Designing a minibinder for a Mycoplasmoides HPF/RaiA protein

How do you grip a helical surface where greasy and polar groups sit side by side? On this HPF/RaiA family ribosome-associated protein from Mycoplasmoides, leucine and tyrosine lie among charged and amide side chains. A binder has to cover the former without stranding the latter, which give up their bonds to water when buried.

The target sequence: MTNLNLQIRWKNMDKDVLAEEYFYNKITKLLDFNFVNVDEKFKAEITYYAKSNKYKSSLSFAIKGRPDVHAKSNEYSNLQHSINELVEKTLDQLRRIKTQFKNN

The starting binder, 64 residues long: MSAAVRELVRRNPRFFRLYELIREAFRRGPAEGESYANQALQLFGDDEEWSRGIRAAVEELRRQ

Structure prediction before any mutation:
Amino acid sequence: MTNLNLQIRWKNMDKDVLAEEYFYNKITKLLDFNFVNVDEKFKAEITYYAKSNKYKSSLSFAIKGRPDVHAKSNEYSNLQHSINELVEKTLDQLRRIKTQFKNN
Amino acid sequence: MSAAVRELVRRNPRFFRLYELIREAFRRGPAEGESYANQALQLFGDDEEWSRGIRAAVEELRRQ
């Protein structure tokens, strides 16, 4: 049971405590990769676009021996969907990085 | 807290934070509690363990 250092910047919207807990729940799988350190700061941003009533999310963090990981979602009317796509994109990057380590 | 909720909190202490949020909503009123719980279930719909925990918490909190 590990607590991530997750910092969320809420842009053009108030902090949504439920969404924060959901984000936390979804990103714990990033720790399945041994080059992702639980002690790193995971920086997120959730942006609300009032004109289109859509959400976009992003995440960045450091990993061992490689440039920082950066990911972002497309815009979605459902914040859950934005966060899920973000996490899927992040996992895809980590899987590619894991393959690079194995090939060394 | 029900046994199901306690067990989930033991495995995932962060669930207690969500439980507290739902409990506070029910303290404001039954309609507020149900609305907040529905939002939580919509959000956590893809997590079977947490969805079960939320439903167990709601069942318990409805009786209060």

Every structure and binding effect described here is computed, not measured. At the start, the binder's second helix faces the target's Val17, Glu21 and Tyr24. Its third helix lies against the target's Leu18 and Tyr22, and the following loop reaches Asn25, Lys26 and Asn84. Each new design is built from the working design, the best so far, and compared with it.

If we introduce arginine 14 to tyrosine and leucine 21 to tyrosine, both in the second helix, the prediction is looser binding. Arg14 lies against the target's Tyr24 and forms a salt bridge with its Glu21, while Leu21 touches its Val17. With the tyrosines, the model cannot place the binder reliably. Stiff rings may fit poorly here, but either swap could be responsible.

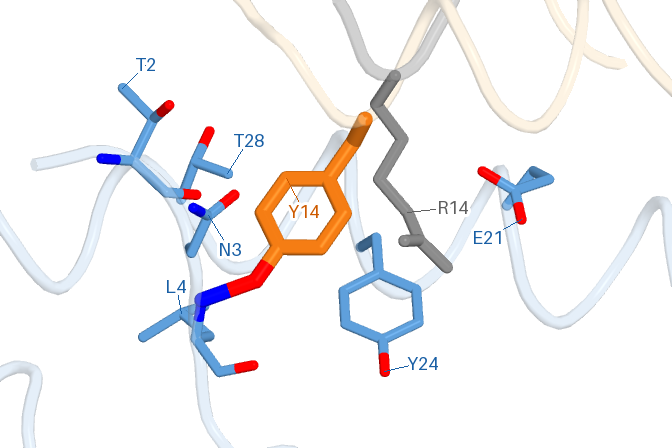
Arginine 14 to tyrosine near the target's Glu21, Tyr24 and Thr28, with the old side chain gray, the new one orange and target residues blue. Dashes in these pictures mark polar contacts in a single prediction; the text goes by what most predictions agree on, which may be fewer bonds.

Arginine 14 to glutamate, on its own, seems to diminish predicted affinity. No dependable pose emerges. An acid replaces the partner of the target's Glu21, so repulsion is a reasonable guess, though that does not show that the position needs a positive charge.

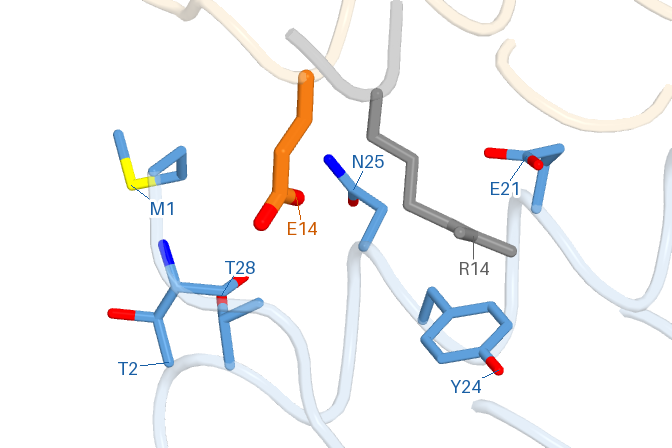
Arginine 14 to glutamate, with the target's Glu21, Tyr24, Asn25 and Thr28.

If the binder takes on glutamine 42 to glutamate, in the third helix, its predicted engagement with the target is preserved. Gln42 has a backbone hydrogen bond with the target's Gln80, which Glu42 only grazes. The binder's Arg14 also loses its packing against the target's Glu21. These losses appear to cost little, but with nothing gained the starting sequence stays.

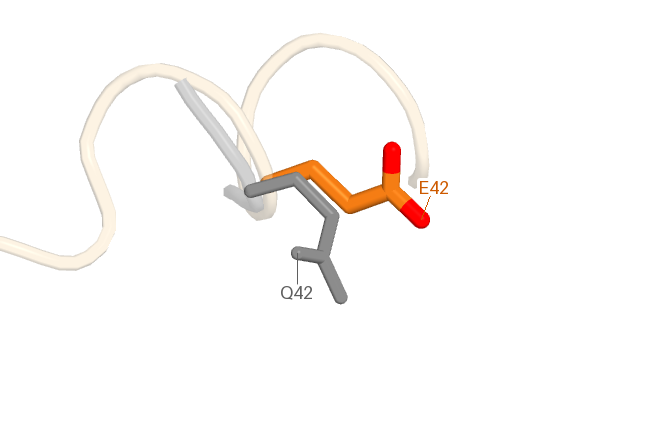
Glutamine 42 to glutamate, with no target residue close enough to draw.

In the variant with alanine 40 to valine and aspartate 46 to glutamate, the modelled hold on the target is about unchanged. Val40, in the third helix, meets the target's Leu18 as alanine does. In the loop, Glu46 keeps the salt bridge to the target's Lys26 but drops aspartate's hydrogen bonds to Tyr22 and Asn84. The binder's Leu21 picks up the target's Leu18, while its Pro13 and Leu43 lose contacts. Gains and losses may cancel, and neither swap is kept.

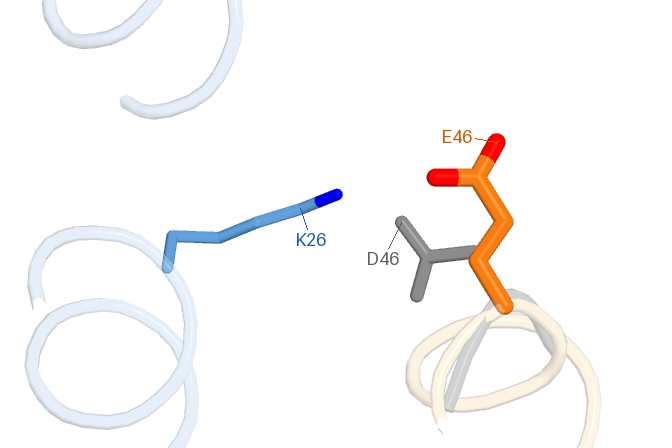
Aspartate 46 to glutamate beside the target's Lys26, with the old binder laid onto the new pose.

Glycine 45 to serine, in the loop after the third helix: probable improvement in predicted binding. Glycine hardly reaches the target's Gln80, whereas serine forms a hydrogen bond with it. A small polar side chain suits a neighboring amide, and it may also steady the loop. This becomes the working design.

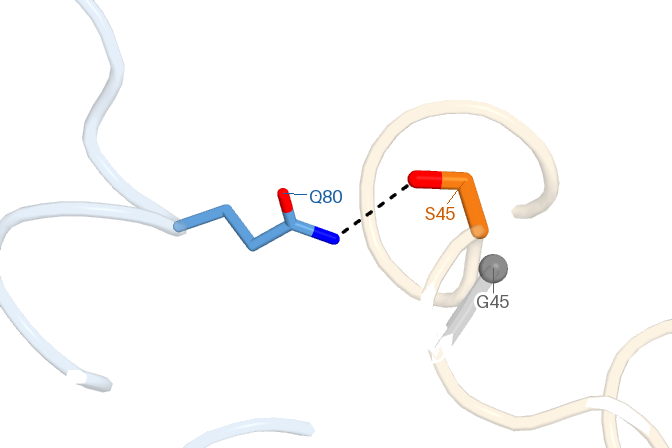
Glycine 45 to serine, with the target's Gln80.

If we introduce leucine 18 to glutamine and leucine 43 to phenylalanine, we can expect looser binding. The binder's position 18, in the second helix, only brushes the target either way. Leu43, in the third helix, nestles against the target's Leu18, Tyr22 and Gln80. Phenylalanine adds Ala19 and Leu79, but the binder's Ser45 loses its bond to Gln80. The ring may nudge the loop aside, or Gln18 may unsettle the binder's fold. Either way, a wider footprint does not guarantee a better design.

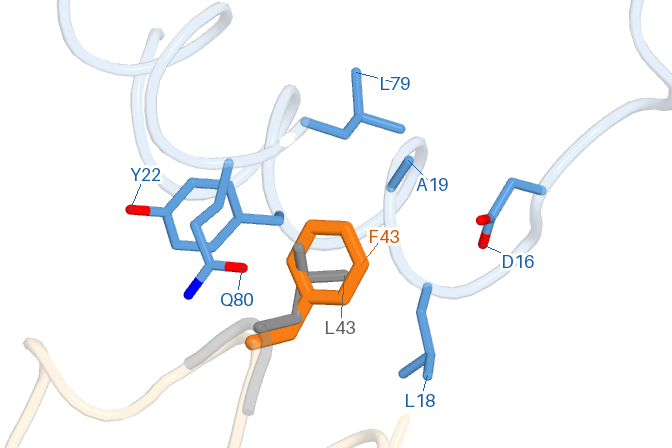
Leucine 43 to phenylalanine among the target's Leu18, Ala19, Tyr22, Leu79 and Gln80.

Arginine 14 to lysine seems to diminish predicted affinity sharply. Where arginine pairs with the target's Glu21 and leans on Tyr24, lysine leaves the binder's placement uncertain. Positive charge is evidently not enough. Lysine's compact, strongly hydrated tip may lie against the aromatic ring less comfortably than arginine's flat one.

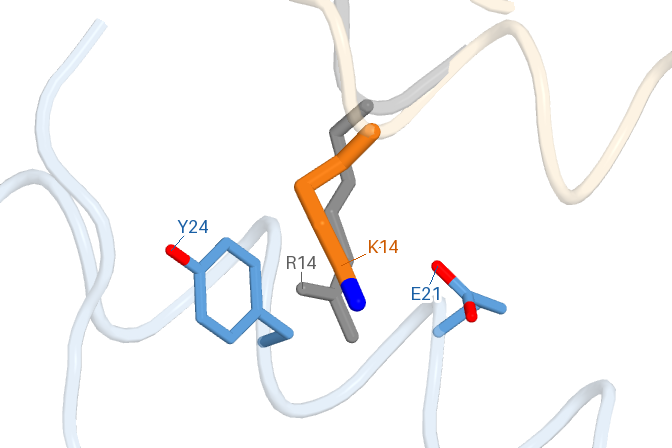
Arginine 14 to lysine, with the target's Glu21 and Tyr24.

If the binder takes on phenylalanine 44 to histidine and serine 45 to asparagine, its engagement will likely be badly impaired. Phe44, at the end of the third helix, covers the target's Glu21, Tyr22 and Asn25, and Ser45 bonds to its Gln80. The variant has no trustworthy pose. Histidine offers less greasy surface and asparagine needs more room than serine, but their effects cannot be separated.

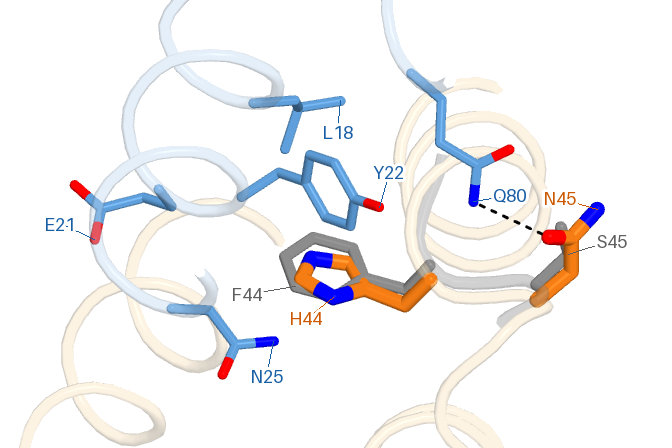
Phenylalanine 44 to histidine and serine 45 to asparagine, with the target's Glu21, Tyr22, Asn25 and Gln80.

In the alanine 40 to leucine variant, the computed hold on the target is much weaker. Ala40 sits against the target's Leu18, and with leucine the model finds no convincing arrangement. Since valine is tolerated in the earlier paired swap, this looks like a size limit: a longer side chain may prop the helices apart.

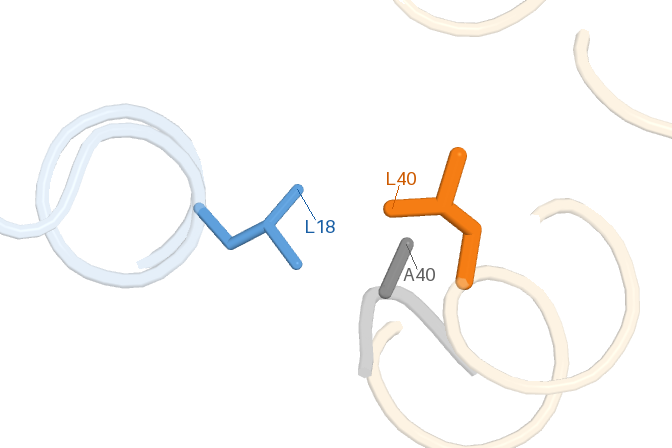
Alanine 40 to leucine, with the target's Leu18.

Leucine 43 to histidine: probable impairment of predicted binding, and a large one. Leucine's fit against the target's Leu18, Tyr22 and Gln80 gives way to an uncertain pose. This patch is mostly hydrophobic, and probably offers too little to satisfy histidine's ring nitrogens. Leu43 stays.

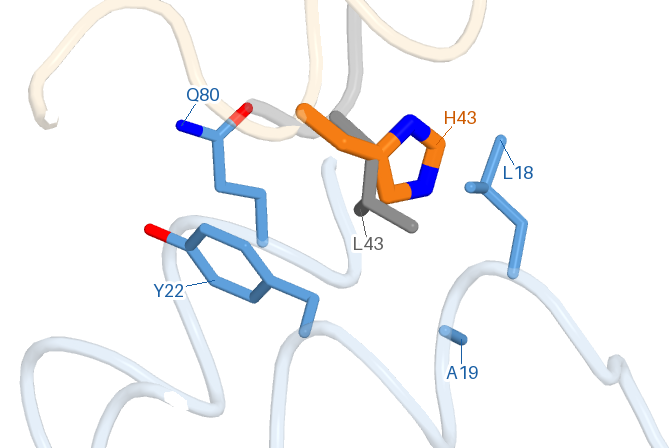
Leucine 43 to histidine, with the target's Leu18, Ala19, Tyr22 and Gln80.

If we introduce phenylalanine 44 to tryptophan, the model shows tighter binding. Tryptophan still covers the target's Glu21 and Tyr22, and turns the contact with Asn25 into a hydrogen bond. The binder's Trp50 now rests on Asn25 too, while Leu43 and Asp46 give up some packing. A broad ring carrying a hydrogen bond donor plausibly suits this half-polar surface. Trp44 joins the working design.

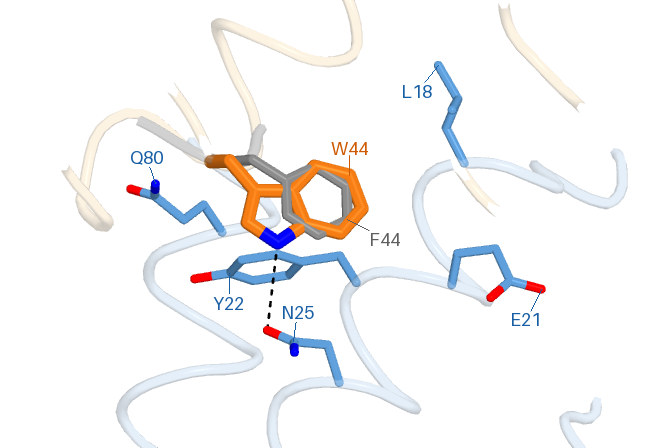
Phenylalanine 44 to tryptophan, with the target's Glu21, Tyr22 and Asn25.

Arginine 14 to methionine seems to enhance predicted affinity. The salt bridge to the target's Glu21 goes, but methionine keeps Tyr24 and extends to Met1, Asn25 and Thr28. The binder's Leu21 and Gln39 settle onto the target's Leu18 as Ala40 leaves it. Given the results with tyrosine, glutamate and lysine, the position may reward flexible, nonpolar packing more than charge, although those were tried before Trp44 was present. Met14 is carried forward.

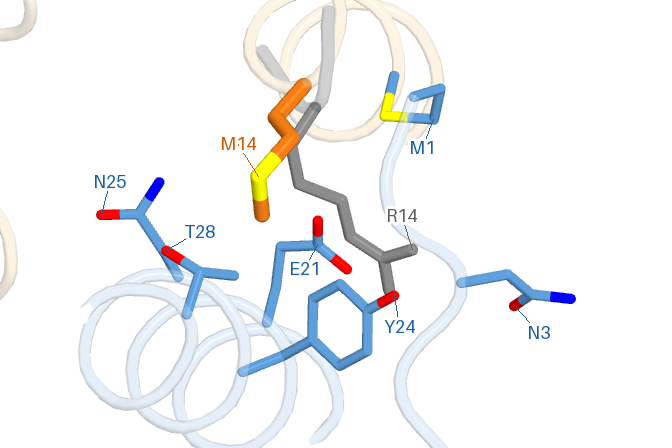
Arginine 14 to methionine, with the target's Met1, Glu21, Tyr24, Asn25 and Thr28.

If the binder takes on aspartate 46 to threonine, its engagement will likely be impaired. From the loop, aspartate hydrogen bonds to the target's Tyr22 and Asn84 and pairs with its Lys26. Threonine loses all of this and merely skims Gln80, and the binder's Met14 slips off the target's Met1. A short, neutral side chain appears to be a poor stand-in for the carboxylate.

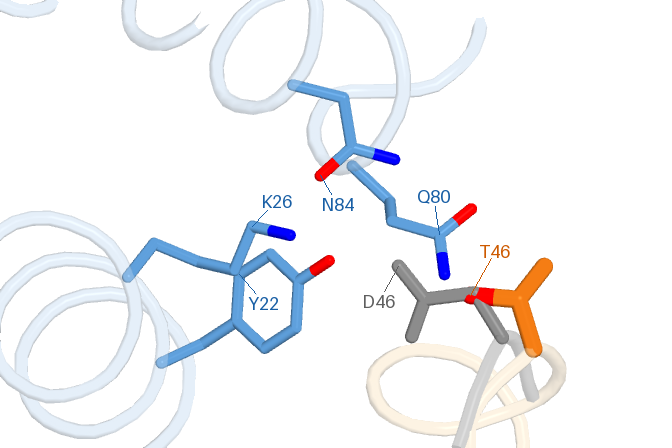
Aspartate 46 to threonine, with the target's Tyr22, Lys26, Gln80 and Asn84.

In the aspartate 46 to serine variant, the predicted hold is weaker. The same polar links vanish, serine scarcely meets the target's Gln80, and the binder's Leu43 loses touch with the target's Ala19. Serine is unbranched, so threonine's branching is unlikely to be the whole problem. With glutamate tolerated in the earlier pair, the likelier need is an acid with enough reach. Asp46 stays.

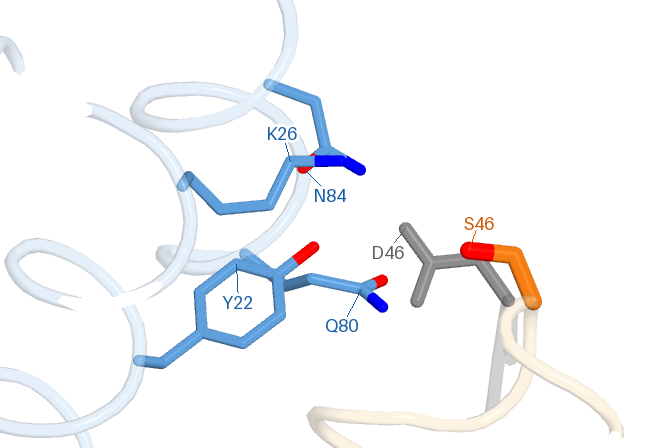
Aspartate 46 to serine, with the target's Tyr22, Lys26, Gln80 and Asn84.

Glutamate 24 to alanine with tryptophan 50 to tyrosine: probable improvement in modelled binding. The binder's position 24, in the second helix, has no lasting target contact before or after. In the fourth helix, Tyr50 hydrogen bonds to the target's Asn25, where tryptophan only rests against it, and the binder's Met14 lets go of the target's Met1. A hydroxyl meeting an amide is an appealing explanation, but Ala24 could contribute through the binder's own fold. Both swaps enter the working design.

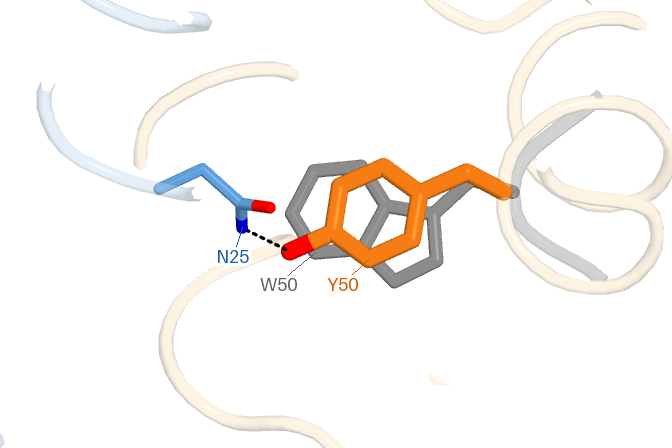
Tryptophan 50 to tyrosine, with the target's Asn25.

If we introduce tyrosine 36 to alanine and glutamine 39 to threonine, both in the third helix, we can expect tighter binding. Tyr36 and Gln39 both press on the target's Leu18. Afterwards Thr39 keeps that contact and Ala36 nearly loses it. The contacts do not explain the gain, though smaller side chains may let the helix seat more comfortably. The two are kept together.

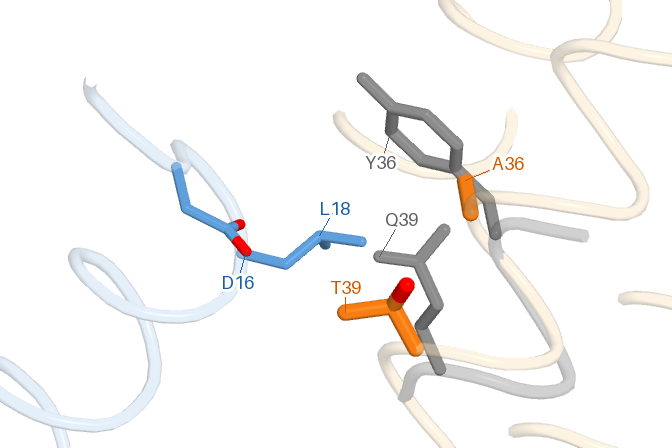
Tyrosine 36 to alanine and glutamine 39 to threonine, with the target's Asp16 and Leu18.

Arginine 17 to lysine with leucine 21 to phenylalanine seems to diminish predicted affinity greatly. In the second helix, Arg17 forms a salt bridge with the target's Glu21 and lies along its Tyr24, while Leu21 meets its Leu18 and Glu21. The variant cannot be placed with confidence. The swaps echo earlier setbacks, lysine for arginine and a ring at position 21, but neither is tested alone.

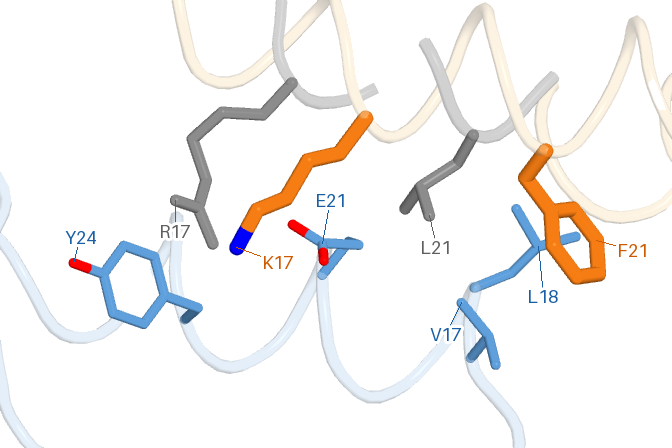
Arginine 17 to lysine and leucine 21 to phenylalanine, with the target's Val17, Leu18, Glu21 and Tyr24.

The best design overall therefore carries Met14, Ala24, Ala36, Thr39, Trp44, Ser45 and Tyr50. It is predicted to bind far better than the starting design, with a confidently modelled interface.

Its sequence: MSAAVRELVRRNPMFFRLYELIRAAFRRGPAEGESAANTALQLWSDDEEYSRGIRAAVEELRRQ

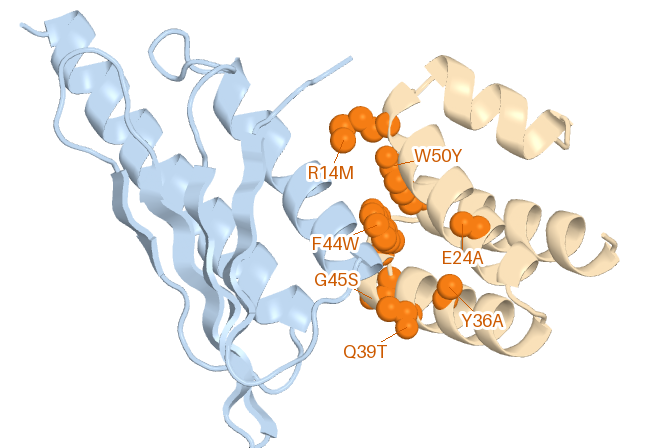
The whole final complex, with the target pale blue, the binder pale orange and side chains that differ from the start as orange spheres.

For this target, the predictions favor modestly sized side chains around its Leu18, supplied by the binder's Leu21, Thr39 and Leu43, with Leu43 also reaching the target's Ala19 and Tyr22. They favor a large aromatic, Trp44, over the target's Glu21 and Tyr22, and a flexible nonpolar chain, Met14, along its Tyr24, Asn25 and Thr28. The binder's Arg17 provides the salt bridge to the target's Glu21.

Around that core, the predictions favor well-placed polar groups. In the final model, the binder's Ser45 hydrogen bonds to the target's Gln80, Asp46 to Gln80 and Asn84, and Tyr50 to Asn25. On the binder, they argue against lysine or glutamate at 14, leucine at 40, histidine at 43, and serine or threonine at 46. Rings at 21, tyrosine at 14, lysine at 17, glutamine at 18, phenylalanine at 43, histidine at 44 and asparagine at 45 also call for caution, though each loses ground only as part of a pair.